# Fitting a nanobody to a Rhizobium DUF6894 protein

A tryptophan sits in a loop of the DUF6894 domain-containing protein from Rhizobium, at a site that also takes in aromatic strand residues and a helical surface bearing both charged and nonpolar side chains. The binder is a nanobody of 126 residues. All structures and binding effects described here are computed, and none is measured.

Target sequence: MSKFYFKTNDNDGTWPGDSSFEFPTLMTAIEQAKKVLAEMAMDGIPDGNGRELSVEVENNDHQAVVVVSLVLNVEYMAPS

Starting nanobody: QVQLQESGGGLVQAGGSLRLSCAASGSTFIIFLMGWYRQAPGKEREFVAGIRLFGRTDYADSVKGRFTISRDNAKNTVYLQMNSLKPEDTAVYYCAVGVVSNPLGPFSPESDYDYWGQGTQVTVSS

This is the structural model for those sequences.
């Protein structure tokens, strides 16, 4: 088990970076971060074109090692 | 292993209110789903309310508008505010948590909850 920290980039600030989680490997932490991102998207998609939701994964030394993100883009097609 | 500590049950008169709490400890996993179930004597256990990690909720029709589920992610604690209580709300109330992410999934299948509390009695007198 290794310790990781998650920082979420959303409007509610659920994990600002001081809460730790223990996972067997970094790959497991990445899988969990992707699932957190999916939960964030279901509770509120980005509210502006080109805006993003993200989860930053930090190791035990608080070094950022992975960022997972979603970006919503809406493109309106005008008549030519 | 996740341990669930329920509190807040008791005896109350019809029309009264109670607030249940359930703190989860010992989890090395993210708790994506928290919920409350209840079981009255001689009946099957039934879903009451569920809440996902960032606040989406669902309620049984019989409690909608009277009960409110909430969670505090910093404390890994789920709450059930029960207002306008009726004698038919008398049951043992169980908290439950799920550690598998299924954000598009339903809230009510018991198979989505991996850990269960021991239950707290709520008795509503007429």
């Amino acid at each position: 088990m290794s310790k990781f920290y998650f920082k979420t980039n959303d409007n509610d600030g659920t994990w600002p970076g001081d809460s730790s989680f223990e996972f067997p490997t970094l790959m497991t932490a990445i899988e969990q971060a992707k699932k957190v991102l999916a939960e964030m998207a279901m509770d509120g998609i980005p509210d502006g074109n080109g805006r993003e939701l993200s989860v930053e994964v930090e190791n035990n030394d608080h070094q950022a090692v992975v960022v997972v993100s979603l970006v919503l883009n809406v493109e309106y097609m005008a008549p030519s | 292993q996740v341990q669930l500590q329920e509190s807040g049950g008791g005896l109350v008169q019809a029309g009264g209110s109670l607030r249940l709490s359930c703190a989860a400890s010992g989890s090395t996993f993210i708790i994506f789903l928290m919920g409350w179930y209840r079981q009255a004597p001689g009946k099957e256990r039934e879903f009451v309310a569920g809440i996902r990690l960032f606040g989406r909720t669902d309620y049984a029709d019989s409690v909608k508008g009277r009960f409110t589920i909430s969670r505090d992610n910093a404390k890994n604690t789920v709450y059930l505010q029960m207002n306008s209580l009726k004698p038919e709300d008398t049951a043992v109330y169980y908290c439950a948590v799920g550690v598998v992410s299924n954000p598009l999934g339903p809230f009510s299948p018991e198979s989505d909850y991996d850990y269960w509390g021991q239950g707290t009695q709520v008795t509503v007198s007429s």

Numbering runs sequentially along each chain rather than following an antibody scheme. In the binder's CDR1 loop, T28 rests against target E22, I30 against target F6, W15, F21 and F23, and F32 against the helical surface. In CDR2, L53 and F54 pack around target V36, while R52 and R56 form salt bridges with target E39 and D43, respectively. CDR3 reaches from target K35 to M42.

Each variant is made from the reference, the best design so far, and compared with it. All mutations are in the binder.

## 1. Positions 53 and 54

With L to E at position 53 and F to L at position 54, the binder's predicted hold on the target is far weaker. L53 packs against target W15, V36 and E39, and F54 spans target T14, V36, E39, M40 and D43. The variant has no reliable pose. A carboxylate near E39 and the loss of a broad ring could each hurt.

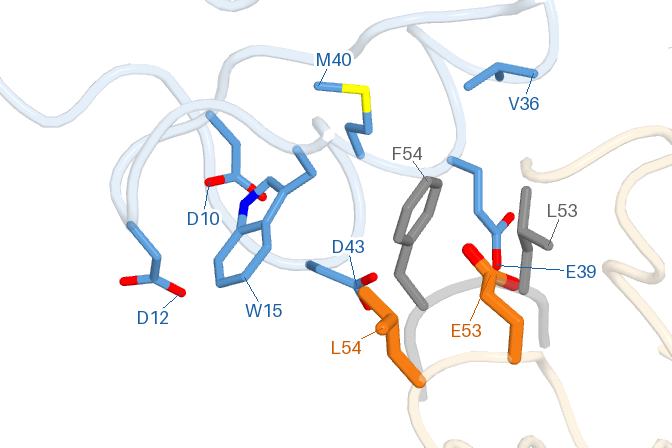
L to E at position 53 and F to L at position 54 are shown near target W15, V36, E39 and M40, with old side chains gray, new ones orange and target residues blue. Each close-up shows one of several predicted models, with close polar atoms joined by dashes; the discussion ignores those that don't recur across predictions.

## 2. Position 100

Next to the reference, the variant with V to S at position 100 is predicted to bind about equally well. Neither side chain in this CDR3 position steadily touches the target. Elsewhere, binder R56 gains a salt bridge with target E39, and framework N73 leaves target T14. The reference stays.

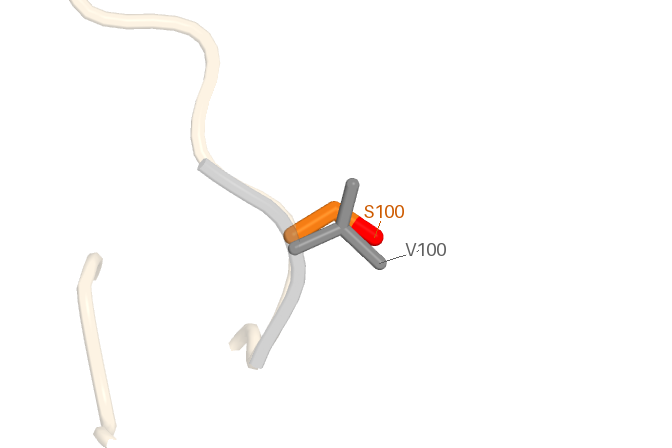
V to S at position 100 is shown, with no target residue near enough to draw.

## 3. Positions 99, 101, 102 and 104

The variant with V to G at position 99, S to A at 101, N to D at 102 and L to N at 104 is expected to gain affinity. It becomes the reference.

Binder position 101 gives up packing on target K35 and a hydrogen bond to E39. Positions 99 and 102 have no steady contact afterward, and N104 meets target M42 as leucine did. The gains lie elsewhere: binder T28 forms a backbone-to-backbone hydrogen bond with target E22, and R56 bridges to target E39. The altered CDR3 may let the other loops settle better, but no single mutation can be credited.

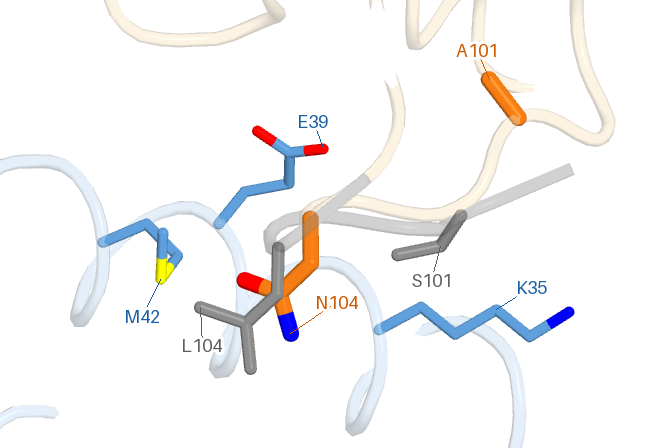
S to A at position 101 and L to N at position 104 are shown with target K35, E39 and M42.

## 4. Position 53

With L to F at position 53, the modelled hold is much weaker. Leucine's contacts with target W15, V36 and E39 give way to an uncertain pose. Both residues are hydrophobic, so shape probably matters: a rigid ring may not fit where a branched chain does.

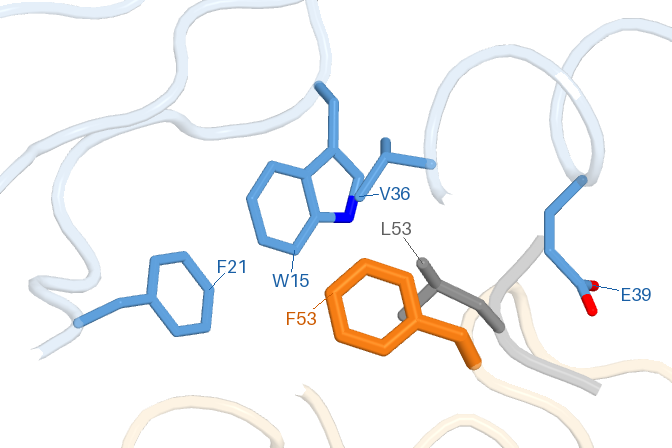
L to F at position 53 is shown with target W15, F21, V36 and E39.

## 5. Positions 28, 53, 54 and 103

A variant combining T to S at position 28, L to P at 53, F to R at 54 and P to F at 103 is predicted to bind far worse than the reference. No dependable pose emerges. It replaces both hydrophobic CDR2 contacts, the threonine on target E22 and the proline on target A38 and E39. Proline's backbone constraint or arginine's charge could disturb CDR2, though the effects are inseparable.

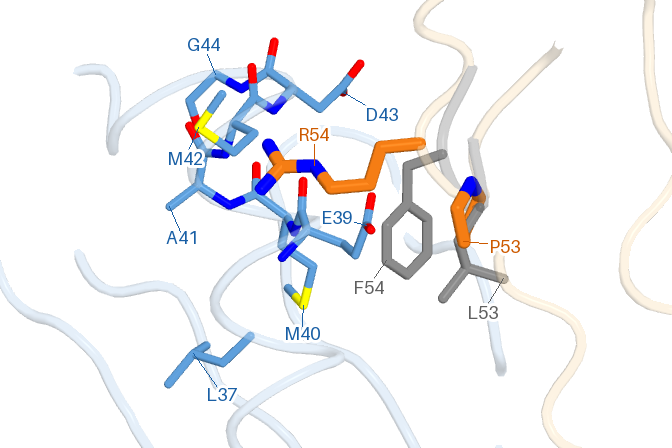
F to R at position 54 and L to P at position 53 are overlaid on the reference pose near target E39, M40, M42 and D43.

## 6. Positions 29 and 52

The variant with F to L at position 29 and R to Q at position 52 is expected to lose much of its affinity. Its placement is uncertain. Binder F29 only grazes target F21, whereas R52 packs against target E39 and pairs with its charge. Neutral glutamine cannot make that salt bridge, a likely cost, although F29 might also support its own loop.

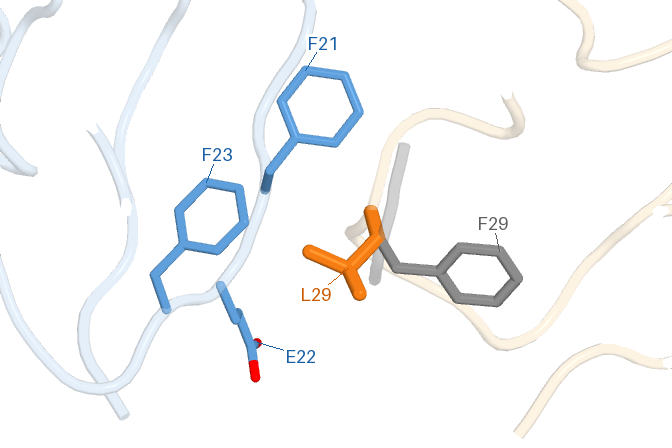
F to L at position 29 is overlaid on the reference pose beside target F21, E22 and F23.

## 7. Positions 29, 30, 53 and 104

With F to Y at position 29, I to L at 30, L to A at 53 and N to R at 104, the computed hold is far weaker. The model finds no convincing pose. Leucine branches differently from the isoleucine among the target's aromatic rings, and alanine probably falls short of target W15 and V36. The changes beside target F21 and M42 may also contribute.

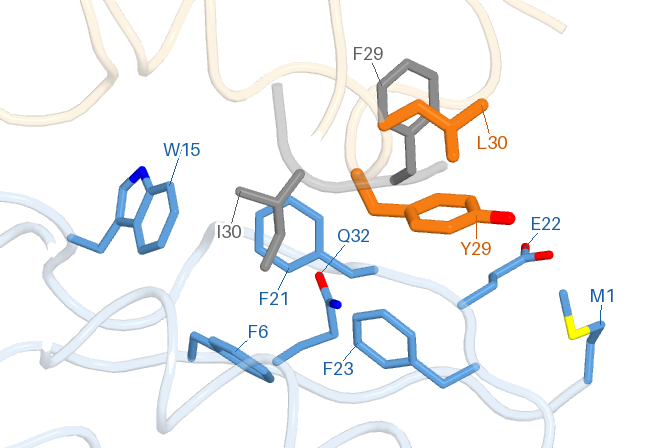
I to L at position 30 and F to Y at position 29 are overlaid on the reference pose near target F6, W15, F21 and F23.

## 8. Position 112

Compared with the reference, the variant with D to E at position 112 is predicted to bind worse. The charge is conserved, and neither residue steadily touches the target, so the contacts do not explain the loss.

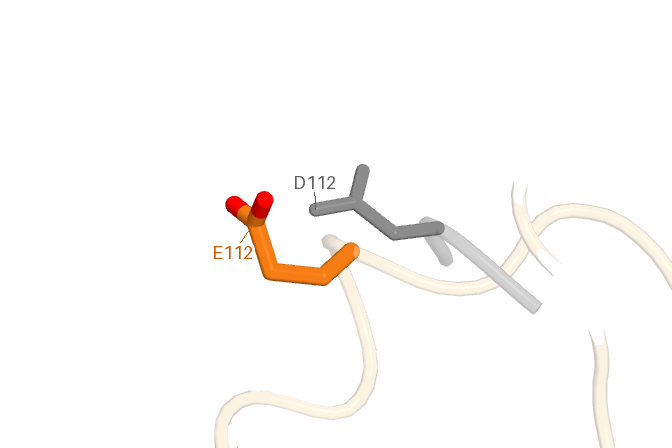
D to E at position 112 is shown, with no target residue within drawing range.

## 9. Positions 28 and 100

The variant with T to S at position 28 and V to S at position 100 is expected to gain affinity. Both mutations are carried forward. Binder S28 keeps threonine's packing and backbone hydrogen bond with target E22, S100 now brushes target K35, and L53 loses its contact with target E39. These small shifts offer no clear cause. S100 alone made little difference earlier, but CDR3 has since changed, so the credit cannot go to S28 alone.

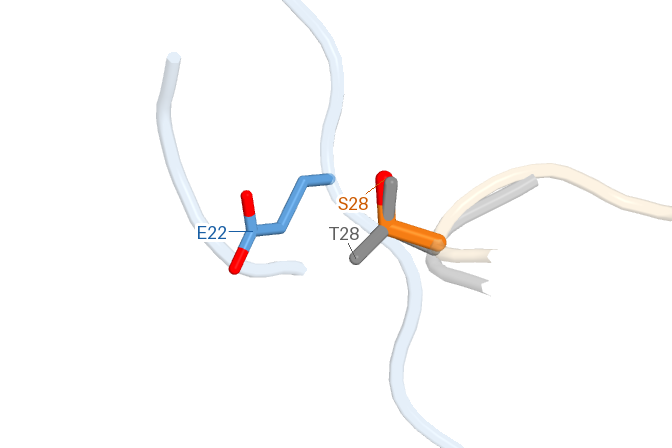
T to S at position 28 is shown beside target E22.

## 10. Position 98

With G to S at position 98, the predicted hold is stronger. This variant becomes the reference. Neither residue makes steady contact with the target, but binder I30 now also packs against target V36. Serine allows fewer backbone conformations than glycine, so it may help indirectly by steadying the base of CDR3.

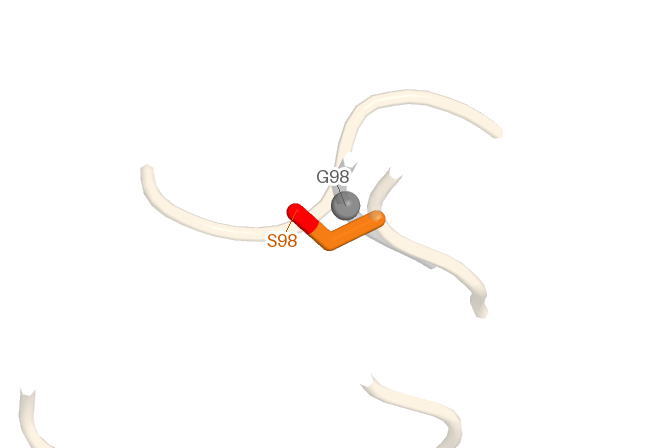
G to S at position 98 is shown, with no target residue close enough to appear.

## 11. Positions 30, 32, 53 and 56

Next to the reference, the variant with I to P at position 30, F to Q at 32, L to F at 53 and R to F at 56 binds far worse in the prediction. No reliable pose remains. Binder I30, F32 and L53 all converge on target V36, and R56 pairs with target E39, so packing and charge pairing are disturbed together. F53 was already costly alone.

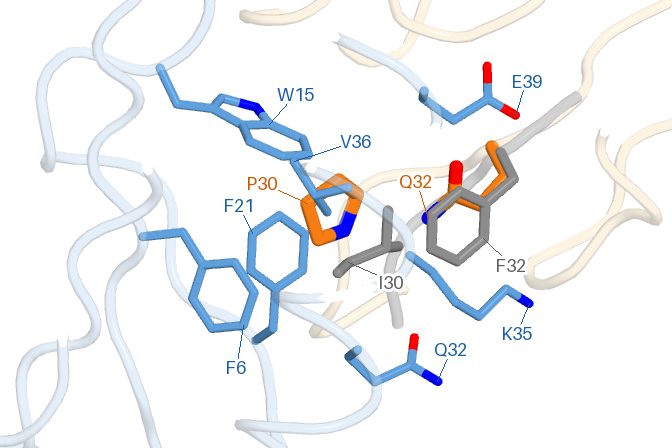
I to P at position 30 and F to Q at position 32 are overlaid on the reference pose near target W15, F21, K35 and V36.

## 12. Positions 28, 52, 99 and 102

The variant with S to Y at position 28, R to E at 52, G to A at 99 and D to N at 102 is expected to lose affinity sharply. Its pose is unresolved. Binder S28 lies against target E22, while G99 and D102 only skim the helical surface. The likeliest culprit, though not isolated, is the charge reversal at 52, which would turn a salt bridge with target E39 into repulsion.

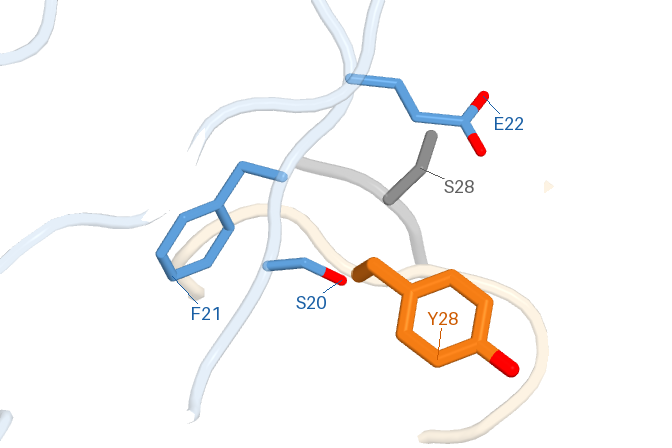
S to Y at position 28 is overlaid on the reference pose beside target S20, F21 and E22.

## 13. Positions 54 and 103

With F to E at position 54 and P to R at position 103, the modelled hold is much weaker. The variant cannot be placed with confidence. Glutamate would bring negative charge between target E39 and D43 and give up the ring's packing on V36 and M40. Arginine replaces a compact proline lying against target K35, A38 and E39, and might crowd them.

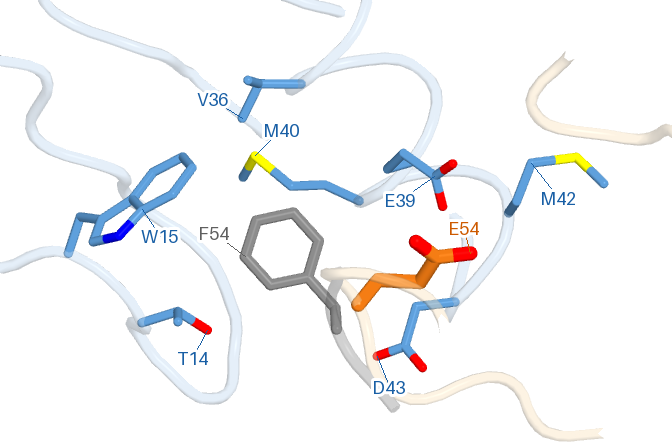
F to E at position 54 is overlaid on the reference pose near target V36, E39, M40 and D43.

## 14. Position 56

The variant with R to G at position 56 is predicted to bind far worse than the reference. Arginine bridges to target E39 and packs along M42 and D43, while glycine makes no steady contact. This isolated mutation suggests that a long, positive side chain matters at the acidic part of the site, although glycine may also loosen CDR2.

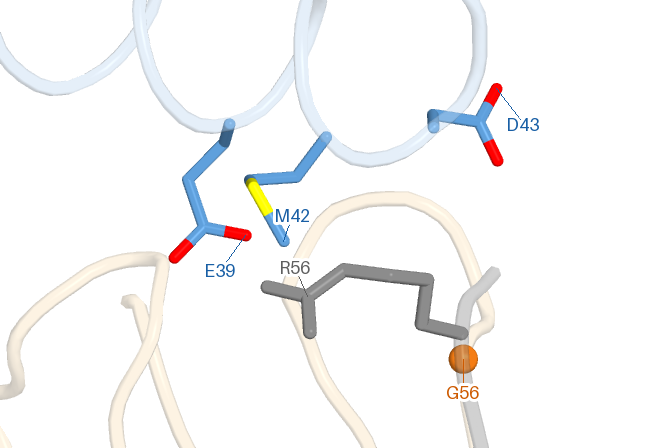
R to G at position 56 is shown with target E39, M42 and D43.

## 15. Positions 29, 31, 99 and 106

The variant with F to E at position 29, I to P at 31, G to T at 99 and P to T at 106 is expected to suffer a large loss of affinity. No trustworthy pose is found. Binder F29 and G99 only graze target F21 and K35, respectively, and the other two lack steady contacts. Altered loop shape is therefore a plausible cause, since proline and glycine strongly influence the backbone.

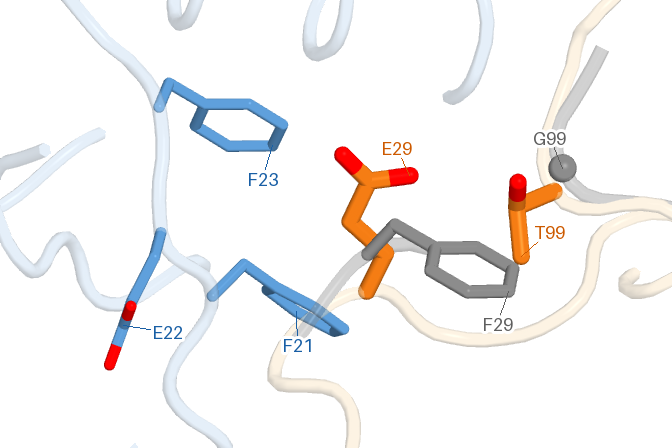
F to E at position 29 and G to T at position 99 are overlaid on the reference pose, with target F21, E22 and F23.

## 16. Positions 28 and 56

With S to I at position 28 and R to K at position 56, the predicted hold is far weaker. I28 touches target M1 and loses the packing and backbone bond with E22. K56 keeps the charge but has no steady contact, suggesting that arginine's reach or geometry matters.

Binder I30 trades packing on target V36 for a backbone hydrogen bond to target Q32, A101 loses its backbone bond to target K35, and P103 gains target M42. Either mutation could drive this rearrangement.

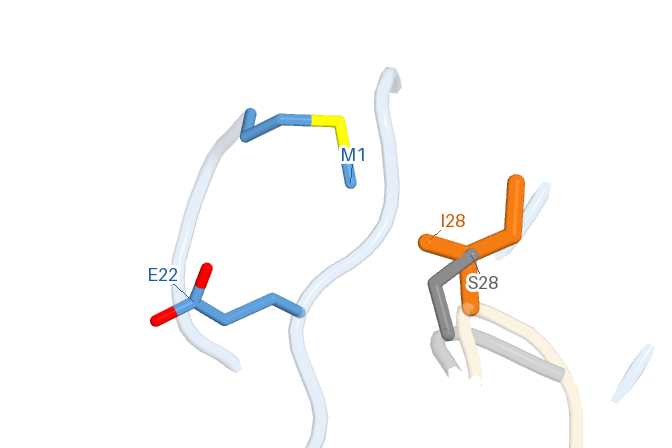
S to I at position 28 is shown near target M1 and E22, with the reference binder overlaid on the new pose.

## 17. Position 102

Relative to the reference, the variant with D to F at position 102 is computed to bind far worse. Aspartate only brushes target K35 and E39, yet phenylalanine leaves no dependable pose. The starting asparagine was also small and polar, so a bulky ring may crowd the helical surface or distort CDR3.

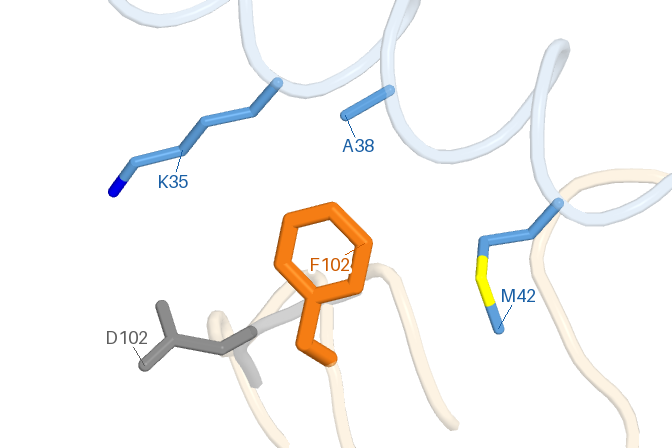
D to F at position 102 is shown with target K35, A38 and M42.

## 18. Positions 28 and 30

The variant with S to R at position 28 and I to F at position 30 is expected to keep roughly the affinity of the reference. R28 retains the backbone bond and packing with target E22 and adds a salt bridge. F30 keeps isoleucine's partners and adds target Q32, while binder N73 reaches target W15. The extra contacts bring no clear gain, perhaps because fitting larger side chains has a cost. The reference stays.

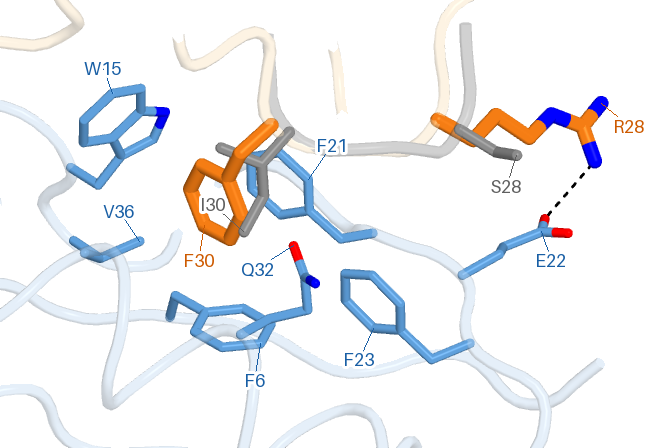
I to F at position 30 and S to R at position 28 are shown with target F6, W15, F21, E22 and F23.

## 19. Position 53

With L to Q at position 53, the binder's predicted hold is much weaker. Glutamine loses target W15 and only grazes V36 and E39, where leucine packs. The two are similar in size, so a polar amide seems unsuited to this hydrophobic spot. Together with the phenylalanine result, this points to a need for both nonpolar character and the proper shape.

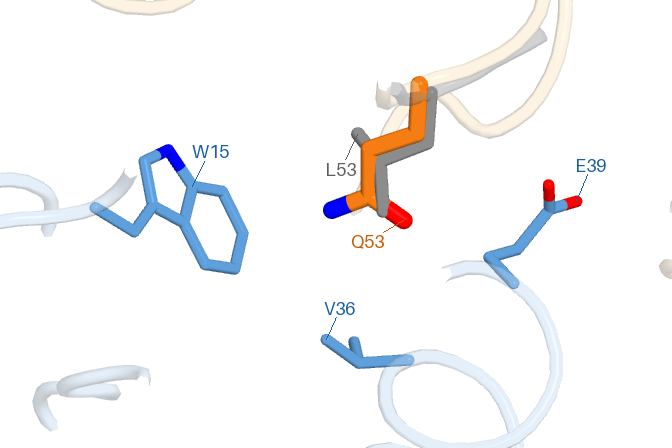
L to Q at position 53 is shown with target W15, V36 and E39.

## The resulting design and what the target favors

The best design is variant 10, which also carries the mutations of variants 3 and 9. It differs from the start at S28, S98, G99, S100, A101, D102 and N104. It is predicted to bind far better than the starting nanobody, with moderate confidence in the modelled interface.

Final nanobody: QVQLQESGGGLVQAGGSLRLSCAASGSSFIIFLMGWYRQAPGKEREFVAGIRLFGRTDYADSVKGRFTISRDNAKNTVYLQMNSLKPEDTAVYYCAVSGSADPNGPFSPESDYDYWGQGTQVTVSS

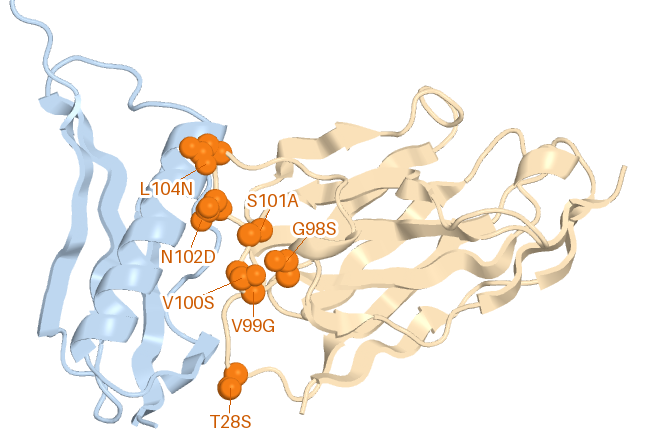
The final complex is shown with the target pale blue, the binder pale orange and the side chains that differ from the start as orange spheres.

The predictions favor a hydrophobic center made of binder I30, F32, L53 and F54, covering the target's aromatic residues and V36. Leucine at 53 has the clearest support, since both a larger ring and a polar chain fare badly there. Position 30 accepts phenylalanine, at least alongside R28. The case for the rings at 32 and 54 rests on their contacts and on combined mutations.

Around that center, the models favor arginines at binder positions 52 and 56 to pair with target E39, with the firmer evidence at 56. Position 28 should keep its backbone hydrogen bond to target E22, as serine, threonine and arginine can. In CDR3, the predictions favor mostly small or polar residues from 98 to 104, with the A101 backbone bonding to target K35 and P103 lying against the helical surface.

The predictions discourage acidic residues facing target E39 and D43, removal of the CDR2 arginines, and a bulky ring at binder position 102. They also call for care away from the interface, where even a conservative change at 112 weakens modelled binding.